Side-chain preferences of a minibinder against a Corynebacterium DUF2218 protein

The starting design is an 88-residue minibinder that lays two helices across the strands of a DUF2218 domain-containing protein from Corynebacterium. All the complexes here are modeled, so both structures and binding outcomes are predictions rather than measurements.

Target, possibly one domain of the protein: MGRLPAMTKSIAHVSTERPGRYGKQLASHFSAKIEAWWDADSETGHCVFDREGARGTLDLAVDPGALVLDIDAAEEDLDGLENVVARHLVGFGKKDGLKVAFVRVDGSAGLSFAPEDLPAKRG

Starting binder: DLFRRGKSLYRRYLGRLSKEQKKRFRREFRLWRRYLSRLGGARAGLPAEGASEESEEDVREYQSPEFQREFERDMRILERLEREALAA

Here is the predicted structure of the unmutated complex.
């Protein structure tokens, strides 16, 4: 009997003085390859990922002093989505020292990603 | 869950909402996200790391019957927009 994938959430609150700037930058970056947009009026964004091992959505929102990364995906896709989102954001915000720590709603360990986790420039 | 569906409709019909309606939904979804993060942290056995007084207030308000009824009322706005779109 086939099972439908159970969708769950992984959420990170990324401390920054410029959450809207980074939210827009992240959505703009992804929009070159996937459905992604940023709405300046509401300070929200949305990205749709449709790639093996990283299928799901990212919602972006601005809270006081933080950019919110809100992933909705099946459990098997969380590792991939957390990694692609964190790697890009931390890379964009390296000068500001951005750090990402995801908390999964089901209680399993979410990804923590900091500038020291970025790949070497020539890799 | 009503908030998950509400967020989906919000994204779809964002352009048809007034500034005041957007402001209410942004606050409502902030409360939901804070609650979800608190729940996930508790399930993982993590301390309430970096919890601010504002964050704790959000979690308490999310759980209140008054807030839940407020969201149910606001949800009708999104449901109306969906019905109008499907009738077109």
């Amino acid at each position: 009997m086939g099972r439908l994938p159970a969708m769950t959430k992984s959420i990170a609150h990324v401390s920054t003085e410029r959450p809207g700037r980074y939210g827009k930058q992240l959505a703009s970056h992804f929009s070159a390859k996937i459905e992604a947009w940023w709405d300046a009026d509401s300070e929200t964004g949305h990205c749709v990922f449709d790639r093996e091992g990283a299928r799901g959505t990212l919602d972006l929102a601005v809270d006081p002093g933080a950019l919110v990364l809100d992933i909705d995906a099946a459990e098997e896709d969380l590792d991939g989505l957390e990694n692609v989102v964190a790697r890009h954001l931390v890379g964009f915000g390296k000068k500001d020292g951005l750090k990402v720590a995801f908390v999964r709603v089901d209680g399993s360990a979410g990804l923590s990603f900091a500038p020291e986790d970025l790949p070497a420039k020539r890799g | 869950d009503l908030f998950r569906r509400g967020k989906s409709l919000y994204r779809r019909y964002l352009g048809r909402l007034s500034k005041e309606q957007k402001k209410r939904f942004r606050r409502e979804f902030r409360l939901w996200r804070r609650y979800l993060s608190r729940l996930g942290g508790a399930r993982a056995g993590l301390p309430a790391e970096g919890a601010s007084e504002e964050s704790e207030e959000d979690v308490r308000e999310y759980q209140s019957p008054e807030f839940q009824r407020e969201f149910e009322r606001d949800m009708r706005i999104l449901e109306r927009l969906e019905r109008e779109a499907l009738a077109a």

On binder helix 1, Arg4 and Arg11 form salt bridges with target Asp72 and Asp59, while Leu14 rests against target Trp37. On helix 2, Arg33 and Arg34 both pair with target Asp63, Leu36 lies over target Lys9, Ile11 and Val105, and Arg43 and Ala44 meet the target loop from Val105 to Gly107. Every mutation below is in the binder, and each step starts from the best design so far.

1. This step combines p.Arg4Lys, p.Arg33Ser and p.Arg43Asn. The three arginines respectively engage target Asp72, Asp63 and the backbone of Val105. Here the combination sharply lowers predicted binding. The variant has no reliable placement on the target. Removing several polar anchors at once is a plausible cause, but their contributions cannot be separated.

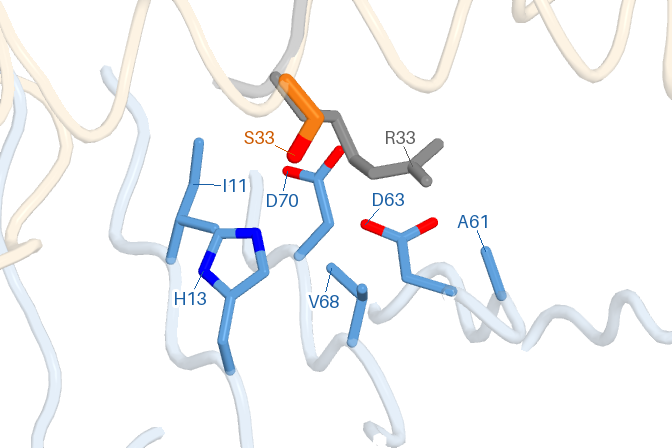
Binder p.Arg33Ser overlaid on the earlier pose, with the old side chain gray, the new one orange, and target residues including Asp63, Val68 and Asp70 blue. Each close-up shows one of several predicted models, with close polar atoms joined by dashes; the discussion ignores those that don't recur across predictions.

2. The mutation p.Arg34Tyr replaces a helix 2 arginine that pairs with target Asp63. Taken alone, this variant is expected to bind far less tightly than the starting design. Its docking is too uncertain to assign contacts. Tyrosine cannot form a salt bridge, so the lost charge probably matters.

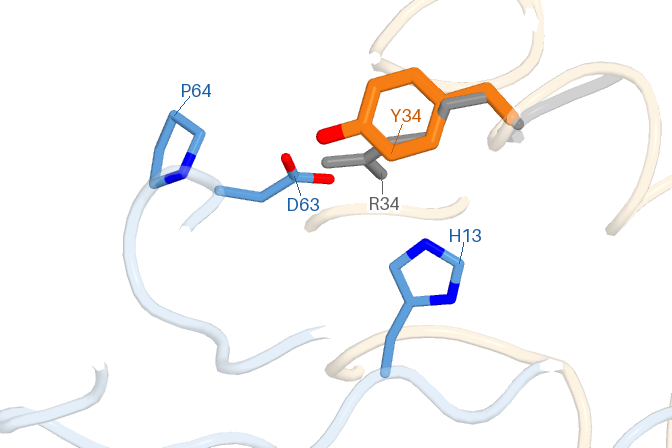
Binder p.Arg34Tyr overlaid on the earlier pose, with target His13, Asp63 and Pro64.

3. Next come p.Leu14Gly and p.Arg33Lys. Leu14 touches target Trp37 and Asp39, while Arg33 lies against target Val68 and Asp70 and pairs with Asp63. The computed outcome, compared with the start, is a large loss. No dependable binding arrangement emerges. Glycine removes packing surface and can loosen a helix, and lysine lacks arginine's broad hydrogen-bonding head, so either could contribute.

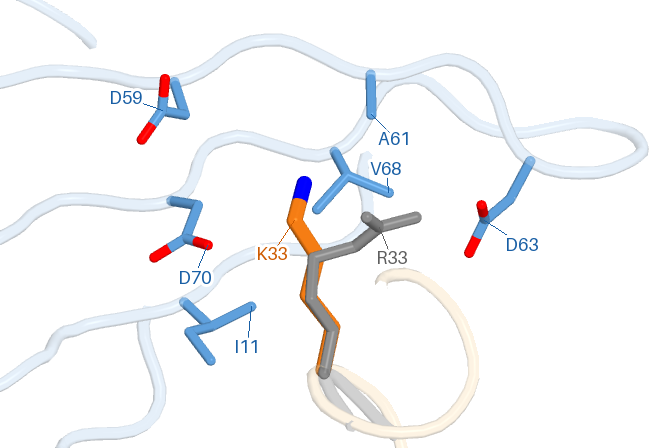
Binder p.Arg33Lys overlaid on the earlier pose, near target Asp63, Val68 and Asp70.

4. This step pairs p.Leu14Ala, at the contact with target Trp37 and Asp39, with p.Leu39His, where helix 2 only grazes target Val105. Here the pair greatly lowers modeled binding. The binder's position becomes uncertain. Less cover for the target tryptophan would fit both this result and step 3, although neither tests Leu14 alone.

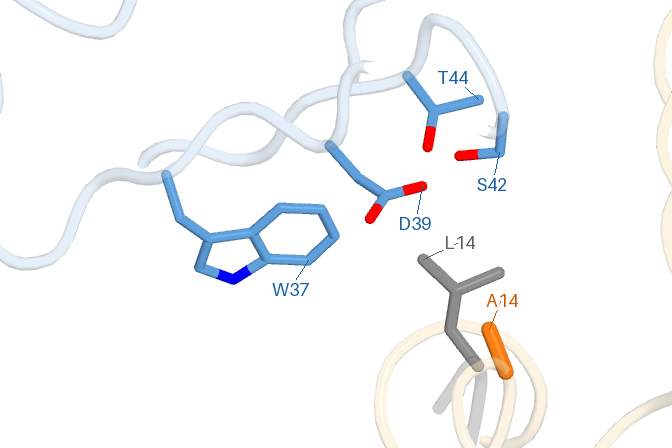
Binder p.Leu14Ala overlaid on the earlier pose, near target Trp37 and Asp39.

5. The mutation p.Arg11Tyr changes a helix 1 residue that touches target Trp37, hydrogen-bonds to His46 and pairs with Asp59. On its own, it is predicted to bind more tightly than the start, and it is carried forward. Tyr11 lies against target His46 and Asp59. Binder Lys7 also gains a salt bridge to target Asp72, and binder Arg33 reaches target Ile11. A flat ring may suit this strand surface well enough to outweigh the lost charge pair.

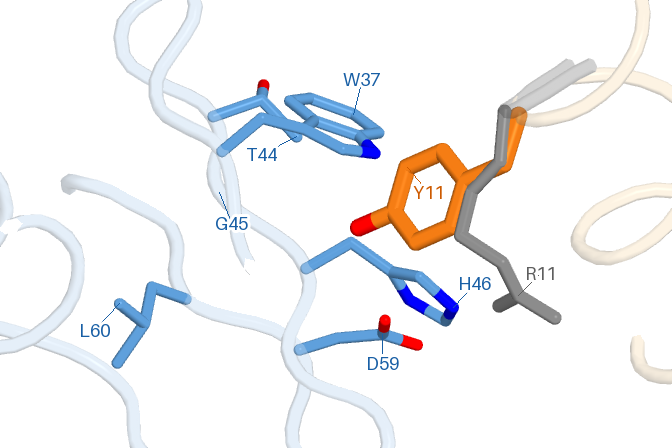
Binder p.Arg11Tyr with target Trp37, Thr44, His46 and Asp59.

6. Next are p.Arg4Lys and p.Gly41Ser. Arg4 pairs with target Asp72, and Gly41 in helix 2 just brushes target Val103. The predicted outcome against the best design so far is a gain, and both mutations are kept. Lys4 and Ser41 make only marginal contact with those same partners, and binder Arg33 leaves target Val68. These contacts do not explain the improvement.

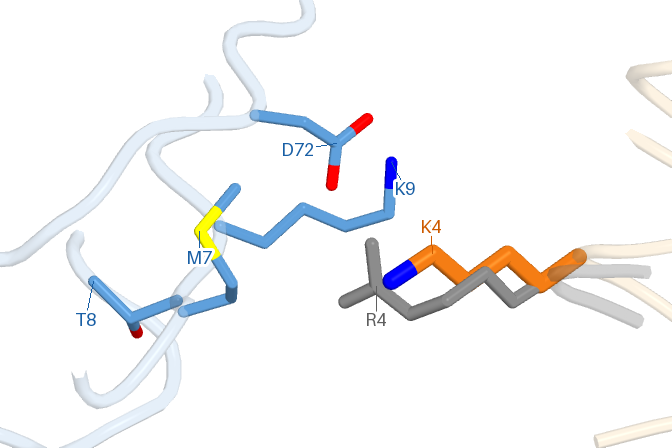
Binder p.Arg4Lys with target Met7, Thr8, Lys9 and Asp72.

7. The mutation p.Gly40Ala adds a methyl group where helix 2 skims target Val103, Arg104, Val105 and Gly107. Here it strongly lowers predicted binding. Ala40 presses against both valines, but binder Lys7 and Lys22 lose their salt bridges to target Asp72 and Asp41, and binder Tyr11 leaves target Thr44. In this sequence context, the methyl may shift the binder without enough compensating contact.

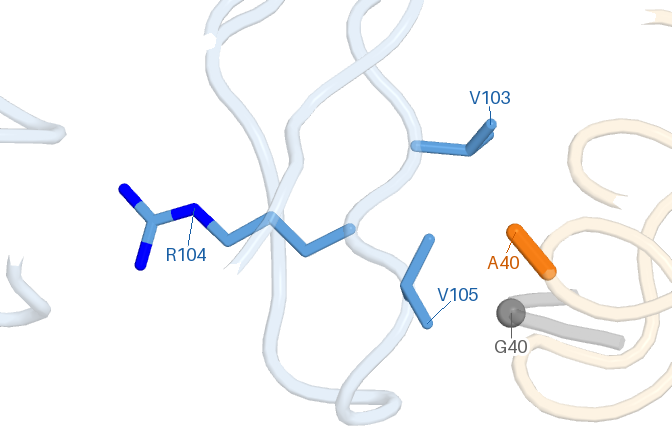
Binder p.Gly40Ala with target Val103, Arg104 and Val105.

8. The mutation p.Ser37Tyr enlarges a helix 2 residue in light contact with target Ile11, His13 and Val103. Taken alone, the variant is expected to bind about as tightly as the best design so far, and it is not kept. Tyr37 settles against all three, while binder Leu36 loses target Ile11. The ring seems to trade one contact for another.

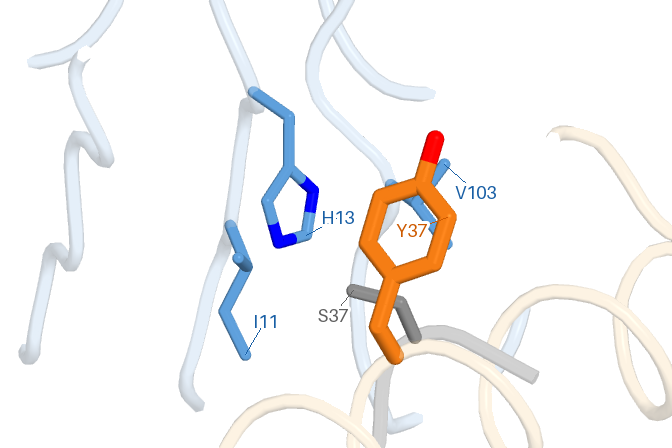
Binder p.Ser37Tyr with target Ile11, His13 and Val103.

9. The mutation p.Arg43Asp reverses the charge of a residue that hydrogen-bonds to the backbone of target Val105 and touches Asp106. The computed outcome against the best design so far is a heavy loss. The complex has no trustworthy arrangement. An aspartate side chain cannot donate a hydrogen bond as arginine can, and target Asp106 probably repels it.

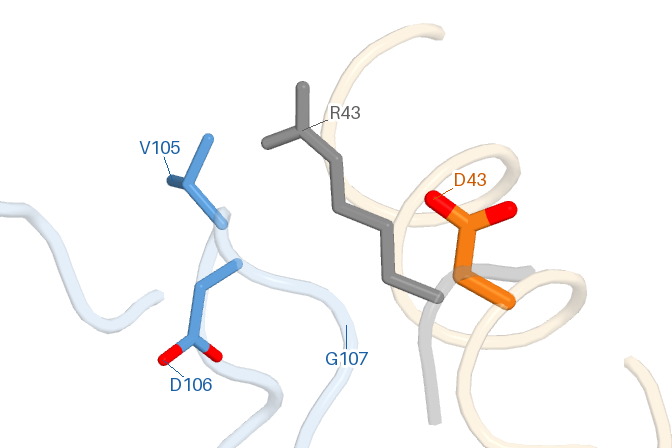
Binder p.Arg43Asp with target Val105, Asp106 and Gly107.

10. This step combines p.Arg33Val and p.Ser41Ile. Arg33 currently touches target Ile11 and pairs with Asp70, while Ser41 grazes target Val103. Here the pair sharply lowers predicted affinity, leaving no clear binding mode. Valine offers the acidic surface neither reach nor charge, and both new residues are beta-branched, which tends to disfavor helices. Either effect could be responsible.

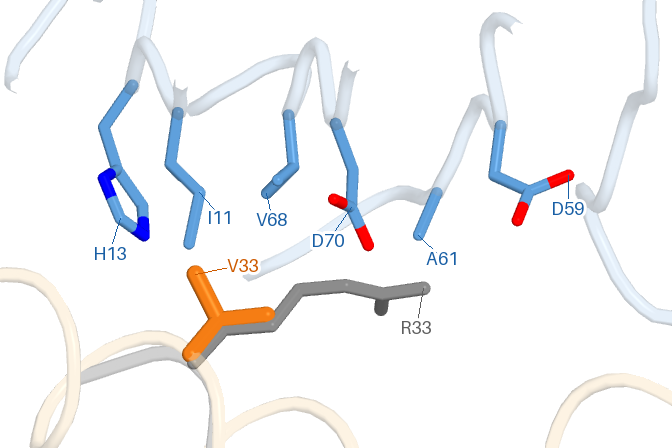
Binder p.Arg33Val overlaid on the earlier pose, near target Ile11, Val68 and Asp70.

11. Next are p.Arg30Val and p.Leu36Val in helix 2. Arg30 leans on target Asp63, and Leu36 covers target Lys9, Ile11 and Val105. This variant is expected to bind less tightly than the best design so far. Val36 keeps the same partners, but Val30 has no lasting contact. Elsewhere, polar contacts shuffle: binder Arg33 gains target Asp63, for example, while binder Lys22 loses target Asp41. Shortening either side chain could account for the decline.

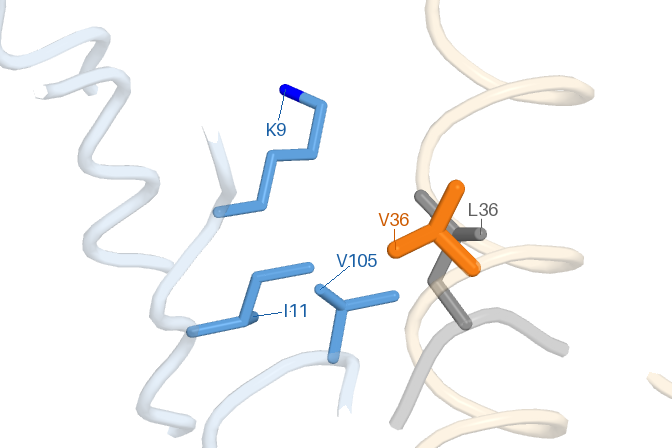
Binder p.Leu36Val with target Lys9, Ile11 and Val105.

12. The mutation p.Leu36Phe puts a ring at that same contact with target Lys9, Ile11 and Val105. The modeled outcome against the best design so far is a large loss. Phe36 retains only the valine, and binder Lys7 and Lys22 lose salt bridges to target Asp70 and Asp41, although some other contacts form. The rigid ring probably fits this spot less well than leucine.

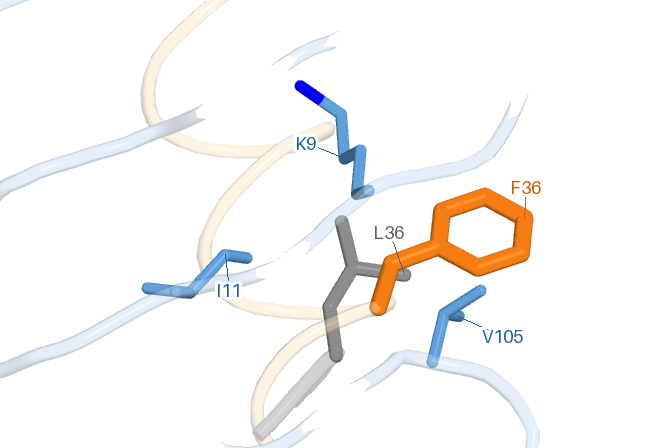
Binder p.Leu36Phe with target Lys9, Ile11 and Val105.

13. This step combines p.Lys4Arg, p.Gly40Ala and p.Ser41Arg. The outgoing residues make only glancing contacts: Lys4 with target Asp72, and Gly40 and Ser41 around target Val103. Here the combination raises predicted binding, and all three are carried forward. Arg4 pairs with target Asp72 again and lies along Met7 and Thr8. Ala40 meets target Val105, and Arg41 rests on target Val103. Binder Tyr11 gains a hydrogen bond to target Asp59, and binder Arg33 regains target Asp63 and Val68. The contacts lost in step 7 disappear here too, so one or both arginines may compensate for the alanine or help accommodate it.

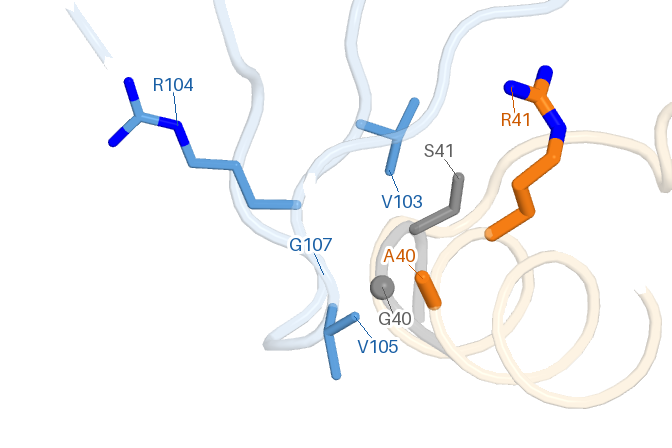
Binder p.Gly40Ala and p.Ser41Arg with target Val103, Arg104, Val105 and Gly107.

14. Next come p.Arg34Ile and p.Arg41Met, at the salt bridge to target Asp63 and the contact with target Val103. This variant is predicted to bind far less tightly than the best design so far. Ile34 finds no stable partner, Met41 hardly reaches the valine, and binder loop residues Leu46 and Glu49 leave target Val103 and His13. Binder Arg30 now pairs with target Asp63, apparently without making up the difference. Step 2 points toward Arg34, but both mutations may contribute.

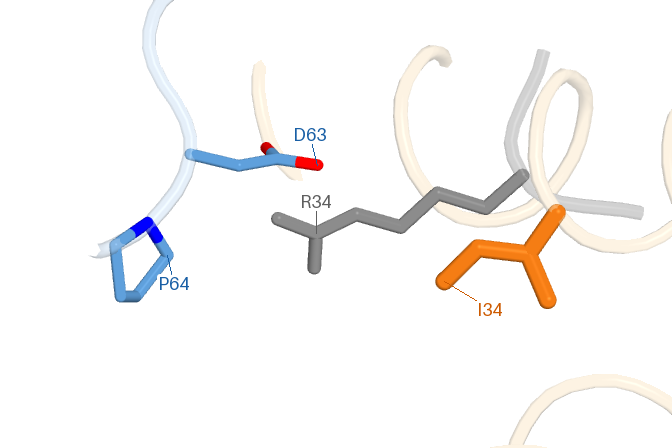
Binder p.Arg34Ile with target Asp63 and Pro64.

15. The mutation p.Tyr11Ser replaces a ring that now touches target Trp37, His46 and Asp59 and hydrogen-bonds to the aspartate. The computed outcome against the best design so far is a steep loss. Ser11 touches only target His46. A hydroxyl alone seems insufficient without the ring's reach and surface.

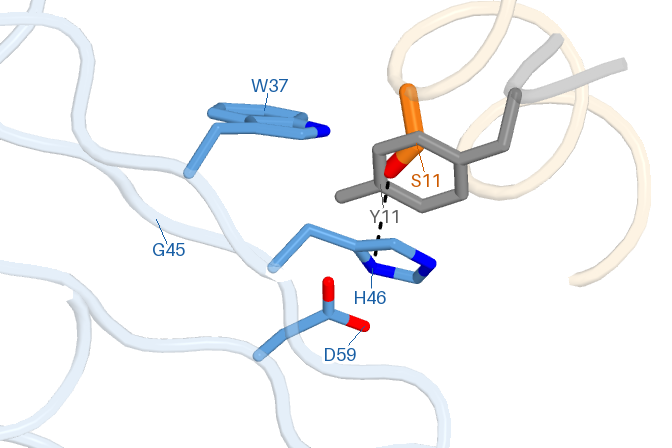
Binder p.Tyr11Ser with target Trp37, Gly45, His46 and Asp59.

16. The mutation p.Ala44His changes a helix 2 residue that sits against target Gly107. Here it greatly lowers modeled binding. His44 instead contacts and hydrogen-bonds to target Trp37, which binder Leu14 no longer touches. Since that tryptophan normally meets helix 1, the binder appears to have reoriented, perhaps because histidine is too large for the original site.

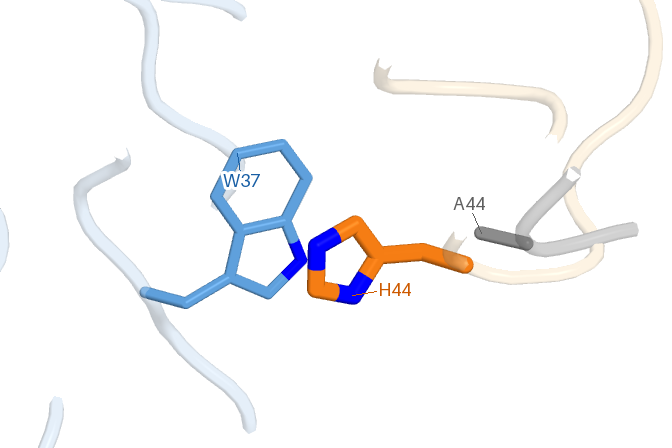
Binder p.Ala44His with target Trp37, the old binder overlaid on the new pose.

17. This step pairs p.Arg4Gln with p.Leu46Phe. Arg4 engages target Met7, Thr8 and Asp72, and Leu46 reaches from a binder loop to target Val103. The variant is expected to bind much less tightly than the best design so far. Gln4 only brushes target Lys9 and Asp72, and Phe46 holds no consistent contact. The cost may come from the salt bridge, the packing or both.

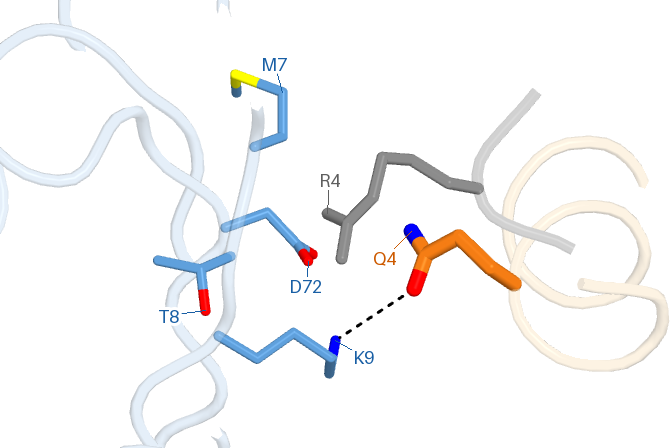
Binder p.Arg4Gln with target Met7, Thr8, Lys9 and Asp72.

18. This step combines p.Arg26Gln, p.Ala40Lys and p.Arg41Phe, at helix 2 residues touching target Ser42, Val105 and Val103 respectively. The predicted outcome against the best design so far is a large loss. The variant cannot be placed with confidence. Crowding by lysine at the close-fitting position 40 is a reasonable guess, but nothing isolates it.

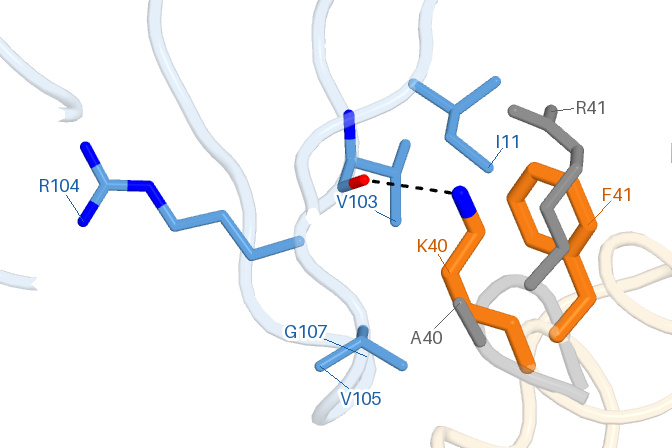
Binder p.Ala40Lys and p.Arg41Phe near target Ile11, Val103, Arg104 and Val105.

The best design overall comes from step 13, and its predicted binding is far better than that of the start, with a confidently modeled interface. It carries p.Arg11Tyr, p.Gly40Ala and p.Gly41Arg, with position 4 back at arginine.

Final binder: DLFRRGKSLYYRYLGRLSKEQKKRFRREFRLWRRYLSRLARARAGLPAEGASEESEEDVREYQSPEFQREFERDMRILERLEREALAA

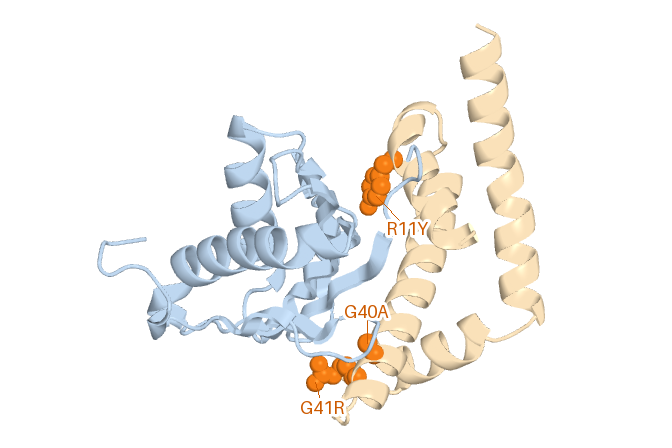
The whole final complex, with the target pale blue, the binder pale orange and side chains that differ from the start as orange spheres.

For this target, the predictions favor long, positive side chains facing its aspartates. The clearest cases are binder Arg34 at target Asp63 and binder Arg43 near target Asp106, where single replacements are very costly. Binder Arg33, between target Asp63 and Asp70, also looks important, though it is only ever changed alongside other residues. Binder Arg4 pairs with target Asp72, and lysine is workable there in one combination.

For packing, the predictions favor tyrosine at binder position 11 over arginine or serine, facing target Trp37, His46 and Asp59. They also favor leucine at position 36 near target Lys9, and probably at position 14 against target Trp37. Near the target's Val105 to Gly107 loop, binder positions 40 and 44 are best kept small, with Ala40 favored only in the company of Arg4 and Arg41. They argue against stripping positive charge from helix 2 where it faces acidic residues, and against rings at positions 36 and 44. Extra contact is not enough by itself, since tyrosine at binder position 37 adds packing with no predicted gain.